# Substitutions in a nanobody against a DUF6915 protein

The target was a DUF6915 domain-containing protein from Bacteroidota, possibly a single domain of a longer chain. The binder was a 117-residue nanobody, numbered sequentially rather than by an antibody scheme.

Target sequence: MSAPHIHAISSAKKYGGVMDDYMEIHAKMDCSKGYFPDNRHRVLTHTMFWIQEVMLPIFGHVMTNSDGKIVSVKDICEQHILEDYRQKFIPTPQDFIQEMEFKDWMQNGRSVPESCKKLYKAKRDFSQSNID

Starting nanobody: QVQLQESGGGLVEAGGSLRLSCLGSGLVSELLGNGWFRQAPGKEREFVASIDWLIGKTNYADSVKGRFTISRDNAKNTVYLQMSSLKPEDTAVYYCAGFLGGNRKVWGQGTQVTVSS

A model of the two together, with the target as the first chain:
């Protein structure tokens, strides 16, 4: 789903209050969007890992809307993801990873990603002087 | 199942203080947070304060900011509302609420707070 405000309108309909009560949460759920050319940015933010390890520590278990109603942050975030997948599922990190080819650089840097070769050659030369 | 029991209400003069307690029992590990609400005769139940159980974030109604403090003791499964500088307008039945997923909540029986002028 494209814009956080559409999710915030949905949250206000479902839980009460106004759109602005939910905007910060939905903006954070979509914060990865500017870093990728397509919706694969959701590998970073659209699984339970992001909710449990990032969203809850920032926003808590519950938030209070402008009507004084108390709403589960986890529920808001799960609904955001469901809306982005046509109410059908919430992906797991494994769902994304199993579509990814494993490469040697992912094994503790046994090789260098193509995009990083110049940078890693320079860093490796500096690190060689500091090893041991 | 979660049960909540309030205590600590009573009669107090304006400018005085009271501390309300909310004891949780049963499946208290399912609670995401607690709140205090109040209802004066002929009025709707209104939000007073809330506390999140994960990070301890609190919220207050504008009418009580600076006078009331919500806190918790996880070891005792107890949430408190410390009320100071009480006004006759604070007279109400105070209810403890426990919040669960799916916009579900549980309520205590309520405790009467009466502030005399």
């Amino acid at each position: 789903m494209s814009a956080p405000h559409i999710h915030a309108i949905s949250s206000a309909k479902k839980y009460g209050g106004v759109m602005d009560d939910y905007m910060e949460i939905h903006a954070k759920m979509d914060c990865s969007k500017g870093y990728f050319p397509d919706n694969r940015h959701r590998v970073l933010t659209h699984t339970m890992f992001w909710i449990q390890e990032v969203m809850l520590p920032i926003f808590g278990h519950v938030m209070t809307n402008s009507d004084g109603k108390i709403v589960s942050v986890k529920d808001i975030c799960e609904q955001h993801i469901l809306e982005d997948y046509r109410q059908k599922f919430i992906p797991t990190p494994q769902d994304f990873i199993q579509e990814m080819e494993f490469k040697d650089w992912m094994q503790n840097g046994r090789s260098v990603p193509e995009s990083c070769k110049k940078l890693y050659k320079a860093k490796r030369d500096f690190s060689q002087s500091n090893i041991d | 199942q979660v049960q909540l029991q309030e205590s600590g209400g009573g009669l107090v003069e304006a400018g005085g203080s009271l501390r309300l307690s909310c004891l949780g029992s049963g499946l208290v590990s399912e609670l995401l947070g607690n709140g205090w609400f109040r209802q004066a005769p002929g009025k709707e139940r209104e939000f007073v304060a809330s506390i999140d159980w994960l990070i301890g974030k609190t919220n207050y109604a504008d009418s009580v900011k600076g006078r009331f403090t919500i806190s918790r003791d996880n070891a005792k499964n107890t949430v408190y509302l410390q009320m100071s500088s009480l006004k006759p307008e604070d007279t109400a039945v105070y209810y403890c609420a426990g919040f669960l997923g799916g916009n579900r909540k549980v309520w205590g029986q309520g405790t009467q707070v009466t502030v005399s002028s």

The target site ran from a helical stretch (L56 to F59), through a loop (G60 and H61), into strands carrying V62, T64 and I70, with helical D75 beyond. Nothing was measured in the lab: every structure and outcome here was computed. Each trial modified the best design so far, called the parent, and substitutions always refer to the binder.

## Trial 1: L32F, S50A, I51V and L54D

In a phrase, predicted binding with these substitutions was far worse. In the parent, L32 of CDR1 lay against target H61 and V62. In CDR2, S50 hydrogen-bonded to target T64, I51 grazed V62, and L54 rested on L56, G60 and H61. The variant could not be placed reliably. Losing a hydroxyl and putting a charge beside a target leucine were both plausible costs.

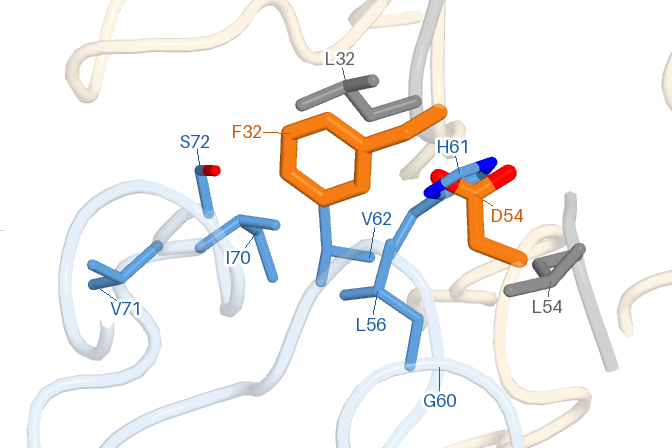
L32F and L54D overlaid on the parent's pose near target L56, H61 and V62, with old side chains gray, new ones orange and target residues blue. In every panel, a dashed line is a polar contact in that particular model; the text follows the consensus of the predictions, so the two can differ.

## Trial 2: I51V, D52M, I55V and N103L

With this set, the modelled association deteriorated sharply, leaving no dependable pose. Binder D52 had nestled against target G60 to V62, hydrogen-bonding to the backbone of H61 and V62, a role methionine's side chain could not fill. Binder I55 had covered target P57, F59 and G60, while I51 and N103 were peripheral. No single cause could be isolated.

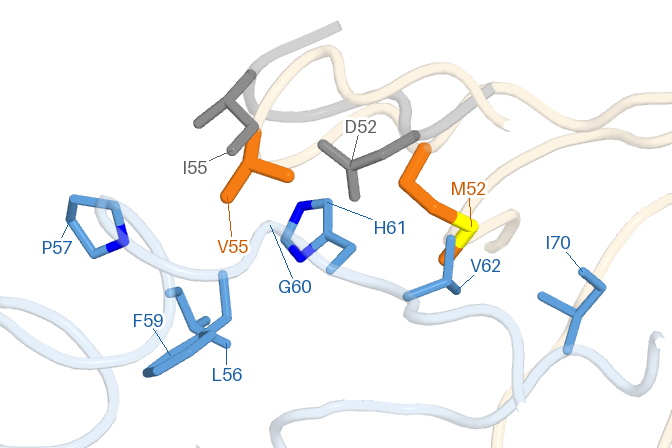
D52M and I55V on the parent's pose, near target P57 and F59 to V62.

## Trial 3: L32I, G33S, I51A and I55K

What these substitutions did was greatly reduce predicted binding. Binder G33 and I51 had only brushed target V62, whereas L32 and I55 had made firmer contacts. Lysine brought a charge to the nonpolar patch at target P57 and F59, a possible mismatch, although the new arrangement was too uncertain to confirm it.

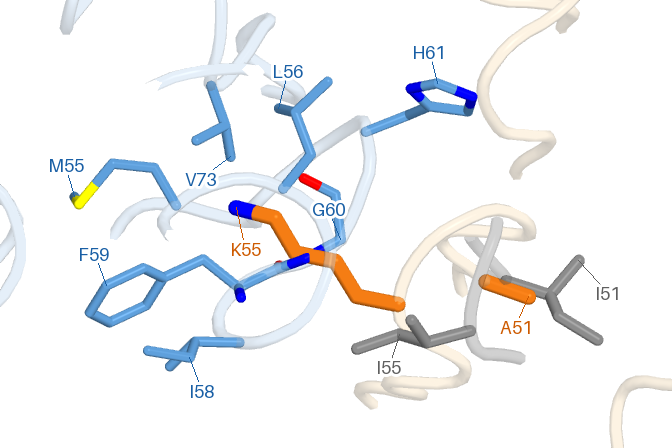
I55K and I51A on the parent's pose, near target L56 and I58 to H61.

## Trial 4: G33R, L54K, N59I and G102S

Predicted affinity showed a steep decline from the parent, with no trustworthy pose. Binder N59 had leaned on target T64, and the backbone of G102, in CDR3, had hydrogen-bonded to target D75. Arginine and lysine added long, charged side chains near target V62 and L56, respectively, where they may have been hard to accommodate.

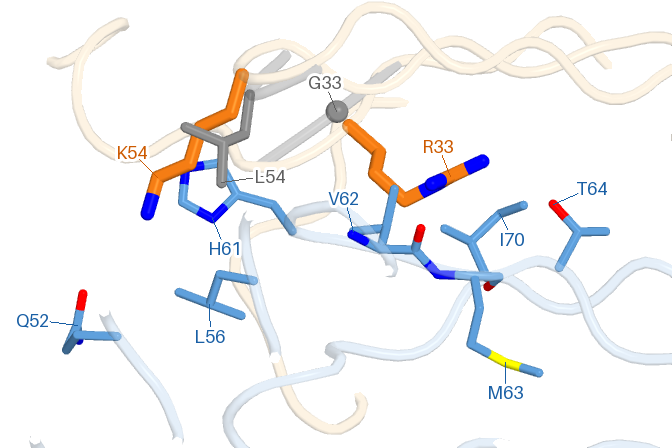
L54K and G33R on the parent's pose, near target L56, H61 and V62.

## Trial 5: I55F

The computed verdict on I55F was much worse. Isoleucine had fitted against target P57, F59 and G60, but with phenylalanine the binder had no convincing placement. Because this substitution came alone and kept the position hydrophobic, it suggested that shape mattered at the helix end: a flat ring apparently could not replace a compact, branched side chain.

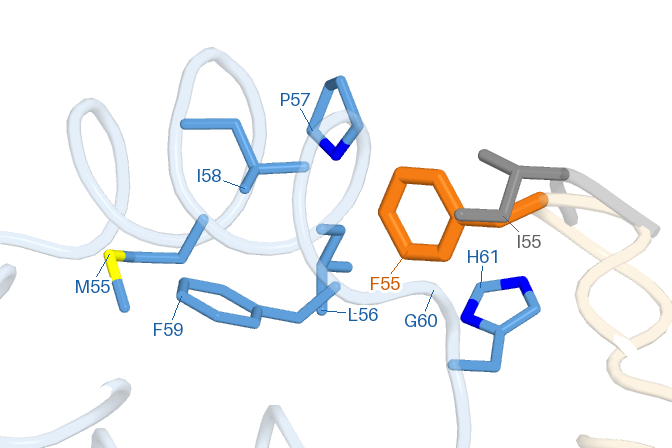
I55F on the parent's pose, beside target P57, F59 and G60.

## Trial 6: D52Y and G102V

With this pair, predicted association weakened drastically, and the pose became uncertain. Tyrosine put a large ring where a small carboxylate had engaged the backbone of target H61 and V62. Valine added bulk and restricted the binder's backbone near target D75. Either could have been responsible.

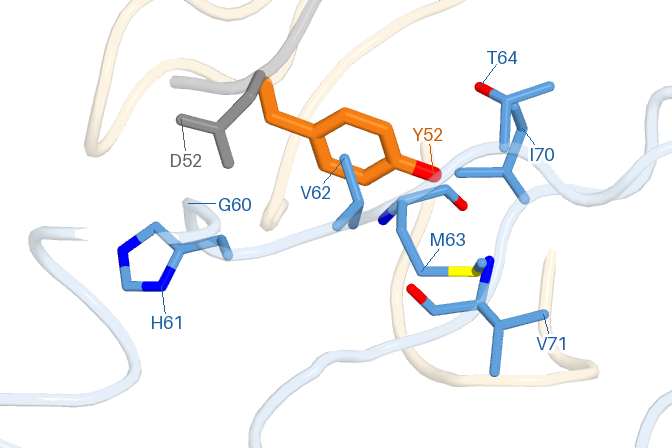
D52Y on the parent's pose, beside target G60, H61 and V62.

## Trial 7: I55V and G101D

These substitutions cut predicted binding heavily and yielded no reliable contacts. Valine shortened the side chain covering target P57, F59 and G60. Binder G101 had sat at the fringe of target D75, so an aspartate there might have been repelled. Poorer packing and charge repulsion could not be told apart.

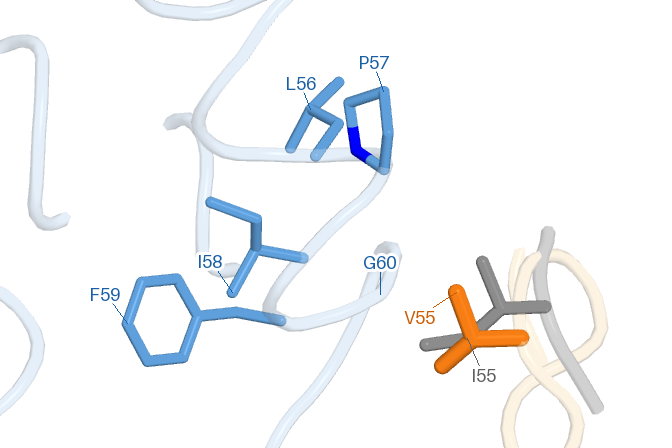
I55V beside target L56 to G60.

## Trial 8: N103Q

Expected affinity improved over the parent. Asparagine in CDR3 had only skimmed target Y15, I70 and D75, whereas glutamine packed against Y15. Its extra methylene probably supplied the reach to meet the aromatic ring while keeping a polar tip. N103Q was carried into the new parent.

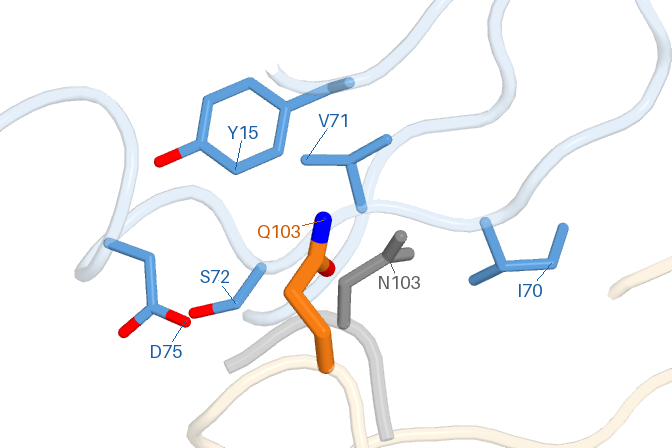
N103Q near target Y15, I70 and D75.

## Trial 9: D52V and I55L

In short, the prediction for this pair was far worse, with no settled pose. Valine's side chain could not reproduce binder D52's hydrogen bonds to the target loop. Leucine kept isoleucine's size but moved its branch point, possibly changing the fit against target P57 and F59. Neither effect was seen separately.

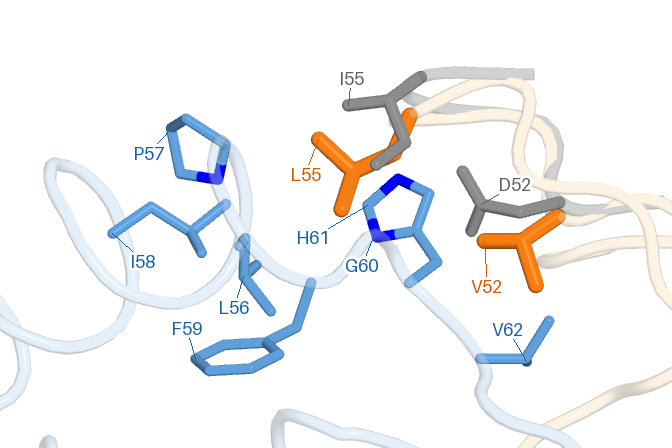
I55L and D52V on the parent's pose, near target P57 and F59 to V62.

## Trial 10: L32V, L54F, I55Y and N59K

With these substitutions, the computed association fell away badly, and the binder's position was unresolved. Rings replaced both aliphatic CDR2 side chains lining target L56 to H61, and I55Y resembled the poorly tolerated I55F. Valine also shortened the residue facing target H61, and lysine added charge beside target T64.

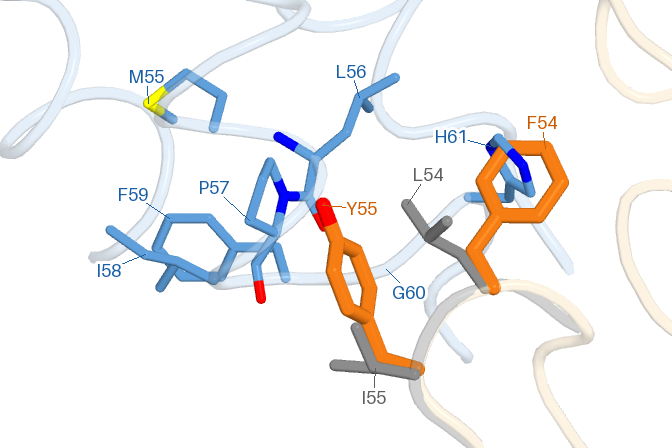
L54F and I55Y on the parent's pose, along target M55 to H61.

## Trial 11: L32F

What L32F did alone was sharply lower predicted binding. Leucine had rested on target H61, and phenylalanine left no credible pose. An aromatic ring can stack with histidine, but this one was perhaps too broad and rigid for the space. This substitution might also have sufficed to explain trial 1.

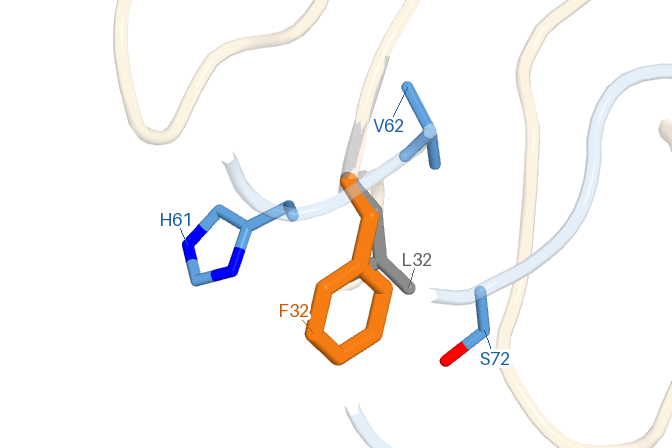
L32F on the parent's pose, near target H61, V62 and S72.

## Trial 12: D52N and Q103V

Predicted affinity dropped far below the parent's, without a dependable structure. Asparagine kept aspartate's size but lost its charge and exchanged an acceptor oxygen for a donor group, probably a poorer match for the backbone of target H61 and V62. Valine, however, also removed the glutamine that reached target Y15, so D52N could not take all the blame.

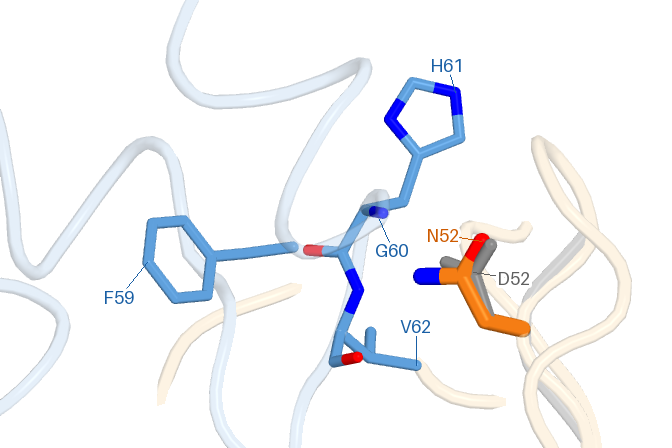
D52N on the parent's pose, beside target F59 to V62.

## Trial 13: I51T, D52G, I55N and F99T

The modelled result for this set was much worse. Glycine deleted the side chain that bonded to the target loop, while I51T and I55N made CDR2 more polar near target V62 and P57. In CDR3, threonine replaced the ring that lay on target I70. With so much support removed, the lack of a firm pose implicated no one residue.

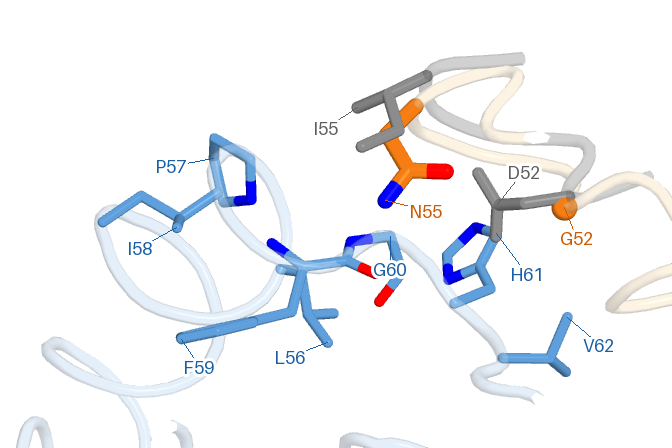
I55N and D52G on the parent's pose, near target P57 and F59 to V62.

## Trial 14: G102R

With G102R, predicted association worsened greatly. Arginine might have paired with target D75, to which the glycine backbone had hydrogen-bonded, but no reliable complex emerged. The position may have lacked room for a side chain or needed glycine's backbone freedom, which would also fit the trials containing G102S and G102V.

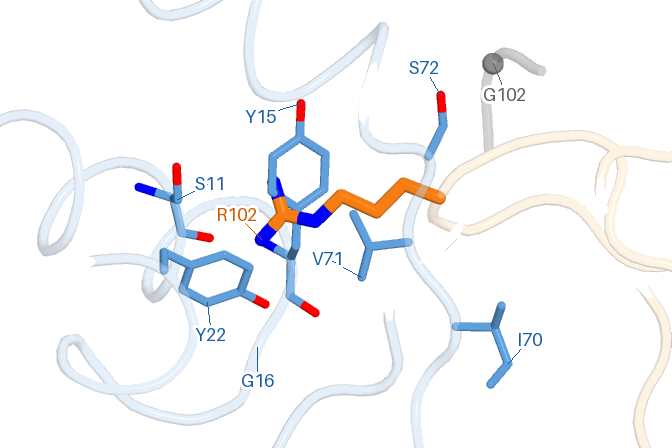
G102R on the parent's pose, near target Y15, I70 and S72.

## Trial 15: L32R and W53I

What this pair did was boost predicted binding. Arginine lay against target H61 as leucine had, its flexible chain perhaps fitting where phenylalanine's ring had not. At binder position 53 in CDR2, neither tryptophan nor isoleucine touched the target consistently, and the hydrogen bond from binder G102 to target D75 disappeared. The contacts did not explain the gain. Both substitutions were carried forward.

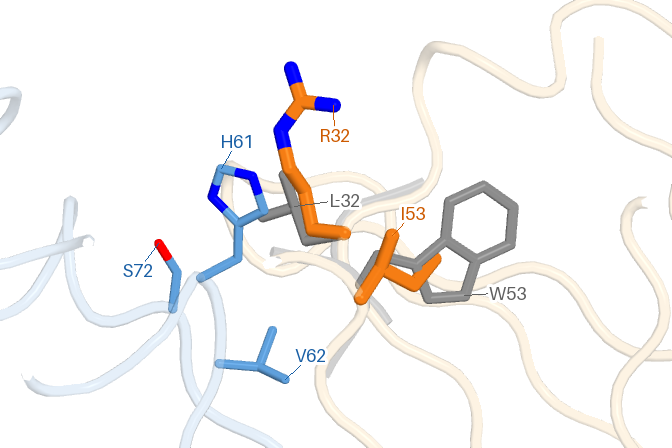
L32R and W53I near target H61, V62 and S72.

## Trial 16: R32L, N59H, Q103S and K105Y

Computed affinity rose above the parent's. The restored leucine still met target H61, and histidine took over asparagine's contact with target T64. Serine gave up the packing on target Y15, which was therefore dispensable in this combination.

In CDR3, K105 had made no lasting target contact, but tyrosine packed on target I70 and hydrogen-bonded to its backbone. Binder G102 also regained its bond to target D75. Tyrosine's ring and hydroxyl suited an exposed strand, making it a plausible contributor, though it was never tested alone. All four substitutions were kept.

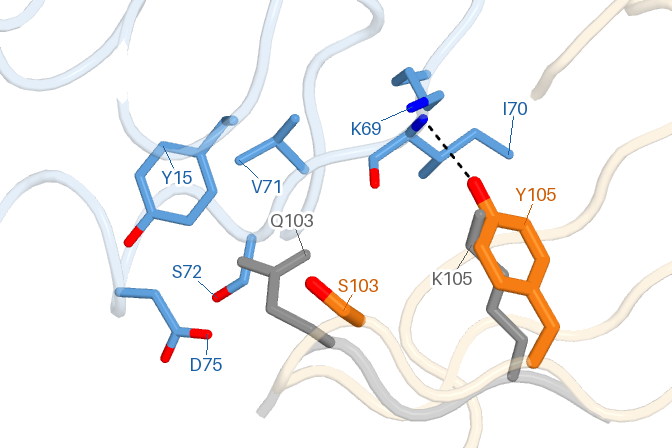
Q103S and K105Y near target Y15, I70 and D75.

## Trial 17: I55M, F99L, G102M and Y105E

Summed up, the prediction was far worse, with no secure placement. In the parent, binder F99 spread across target V62 and I70 to S72, and Y105 also held I70. Leucine and glutamate removed both rings from that surface. The methionines, meanwhile, altered binder positions 55 and 102, each already sensitive to a lone substitution.

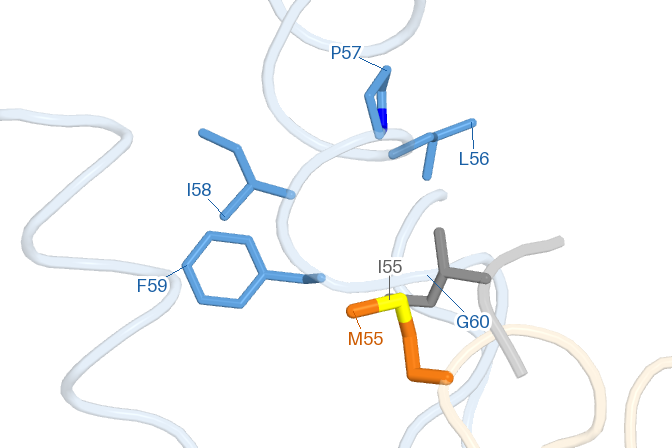
I55M beside target L56 to G60.

## The resulting design

The best design came from trial 16 and was predicted to bind far better than the start, with a confidently modelled interface. Its net substitutions were W53I, N59H, N103S and K105Y.

Final nanobody: QVQLQESGGGLVEAGGSLRLSCLGSGLVSELLGNGWFRQAPGKEREFVASIDILIGKTHYADSVKGRFTISRDNAKNTVYLQMSSLKPEDTAVYYCAGFLGGSRYVWGQGTQVTVSS

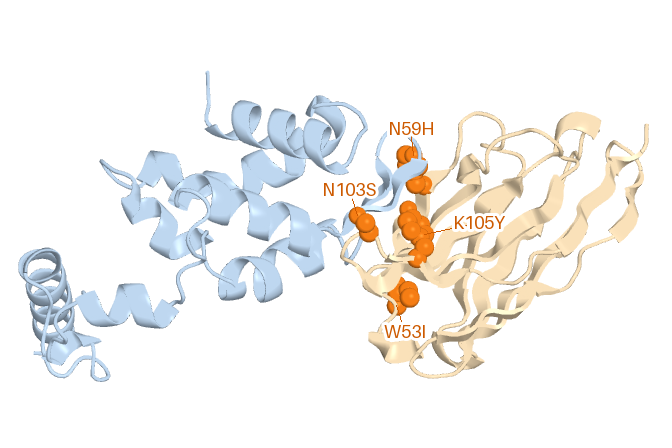
The whole final complex, with the target pale blue, the binder pale orange and side chains differing from the start as orange spheres.

## What the target wants from a binder

Along the target's helix end and loop, the predictions favored aliphatic L54 and I55 in the binder, with D52 bonding to the backbone of target H61 and V62. Every variant that changed these residues fared far worse, although only position 55 was changed alone. Facing target H61, binder position 32 accepted leucine or, alongside W53I, arginine.

Across the target's strands, the favored design placed aromatic F99 and Y105 on I70, with the tyrosine also bonding to its backbone. Binder S50 offered a hydroxyl to target T64, flanked by H59 and framework F47. Near target D75, the predictions favored glycine at binder position 102, while position 103 accommodated polar residues of different lengths.

The clearest things to avoid were phenylalanine at binder position 32 or 55 and arginine at 102, each of which was enough to undo the predicted complex.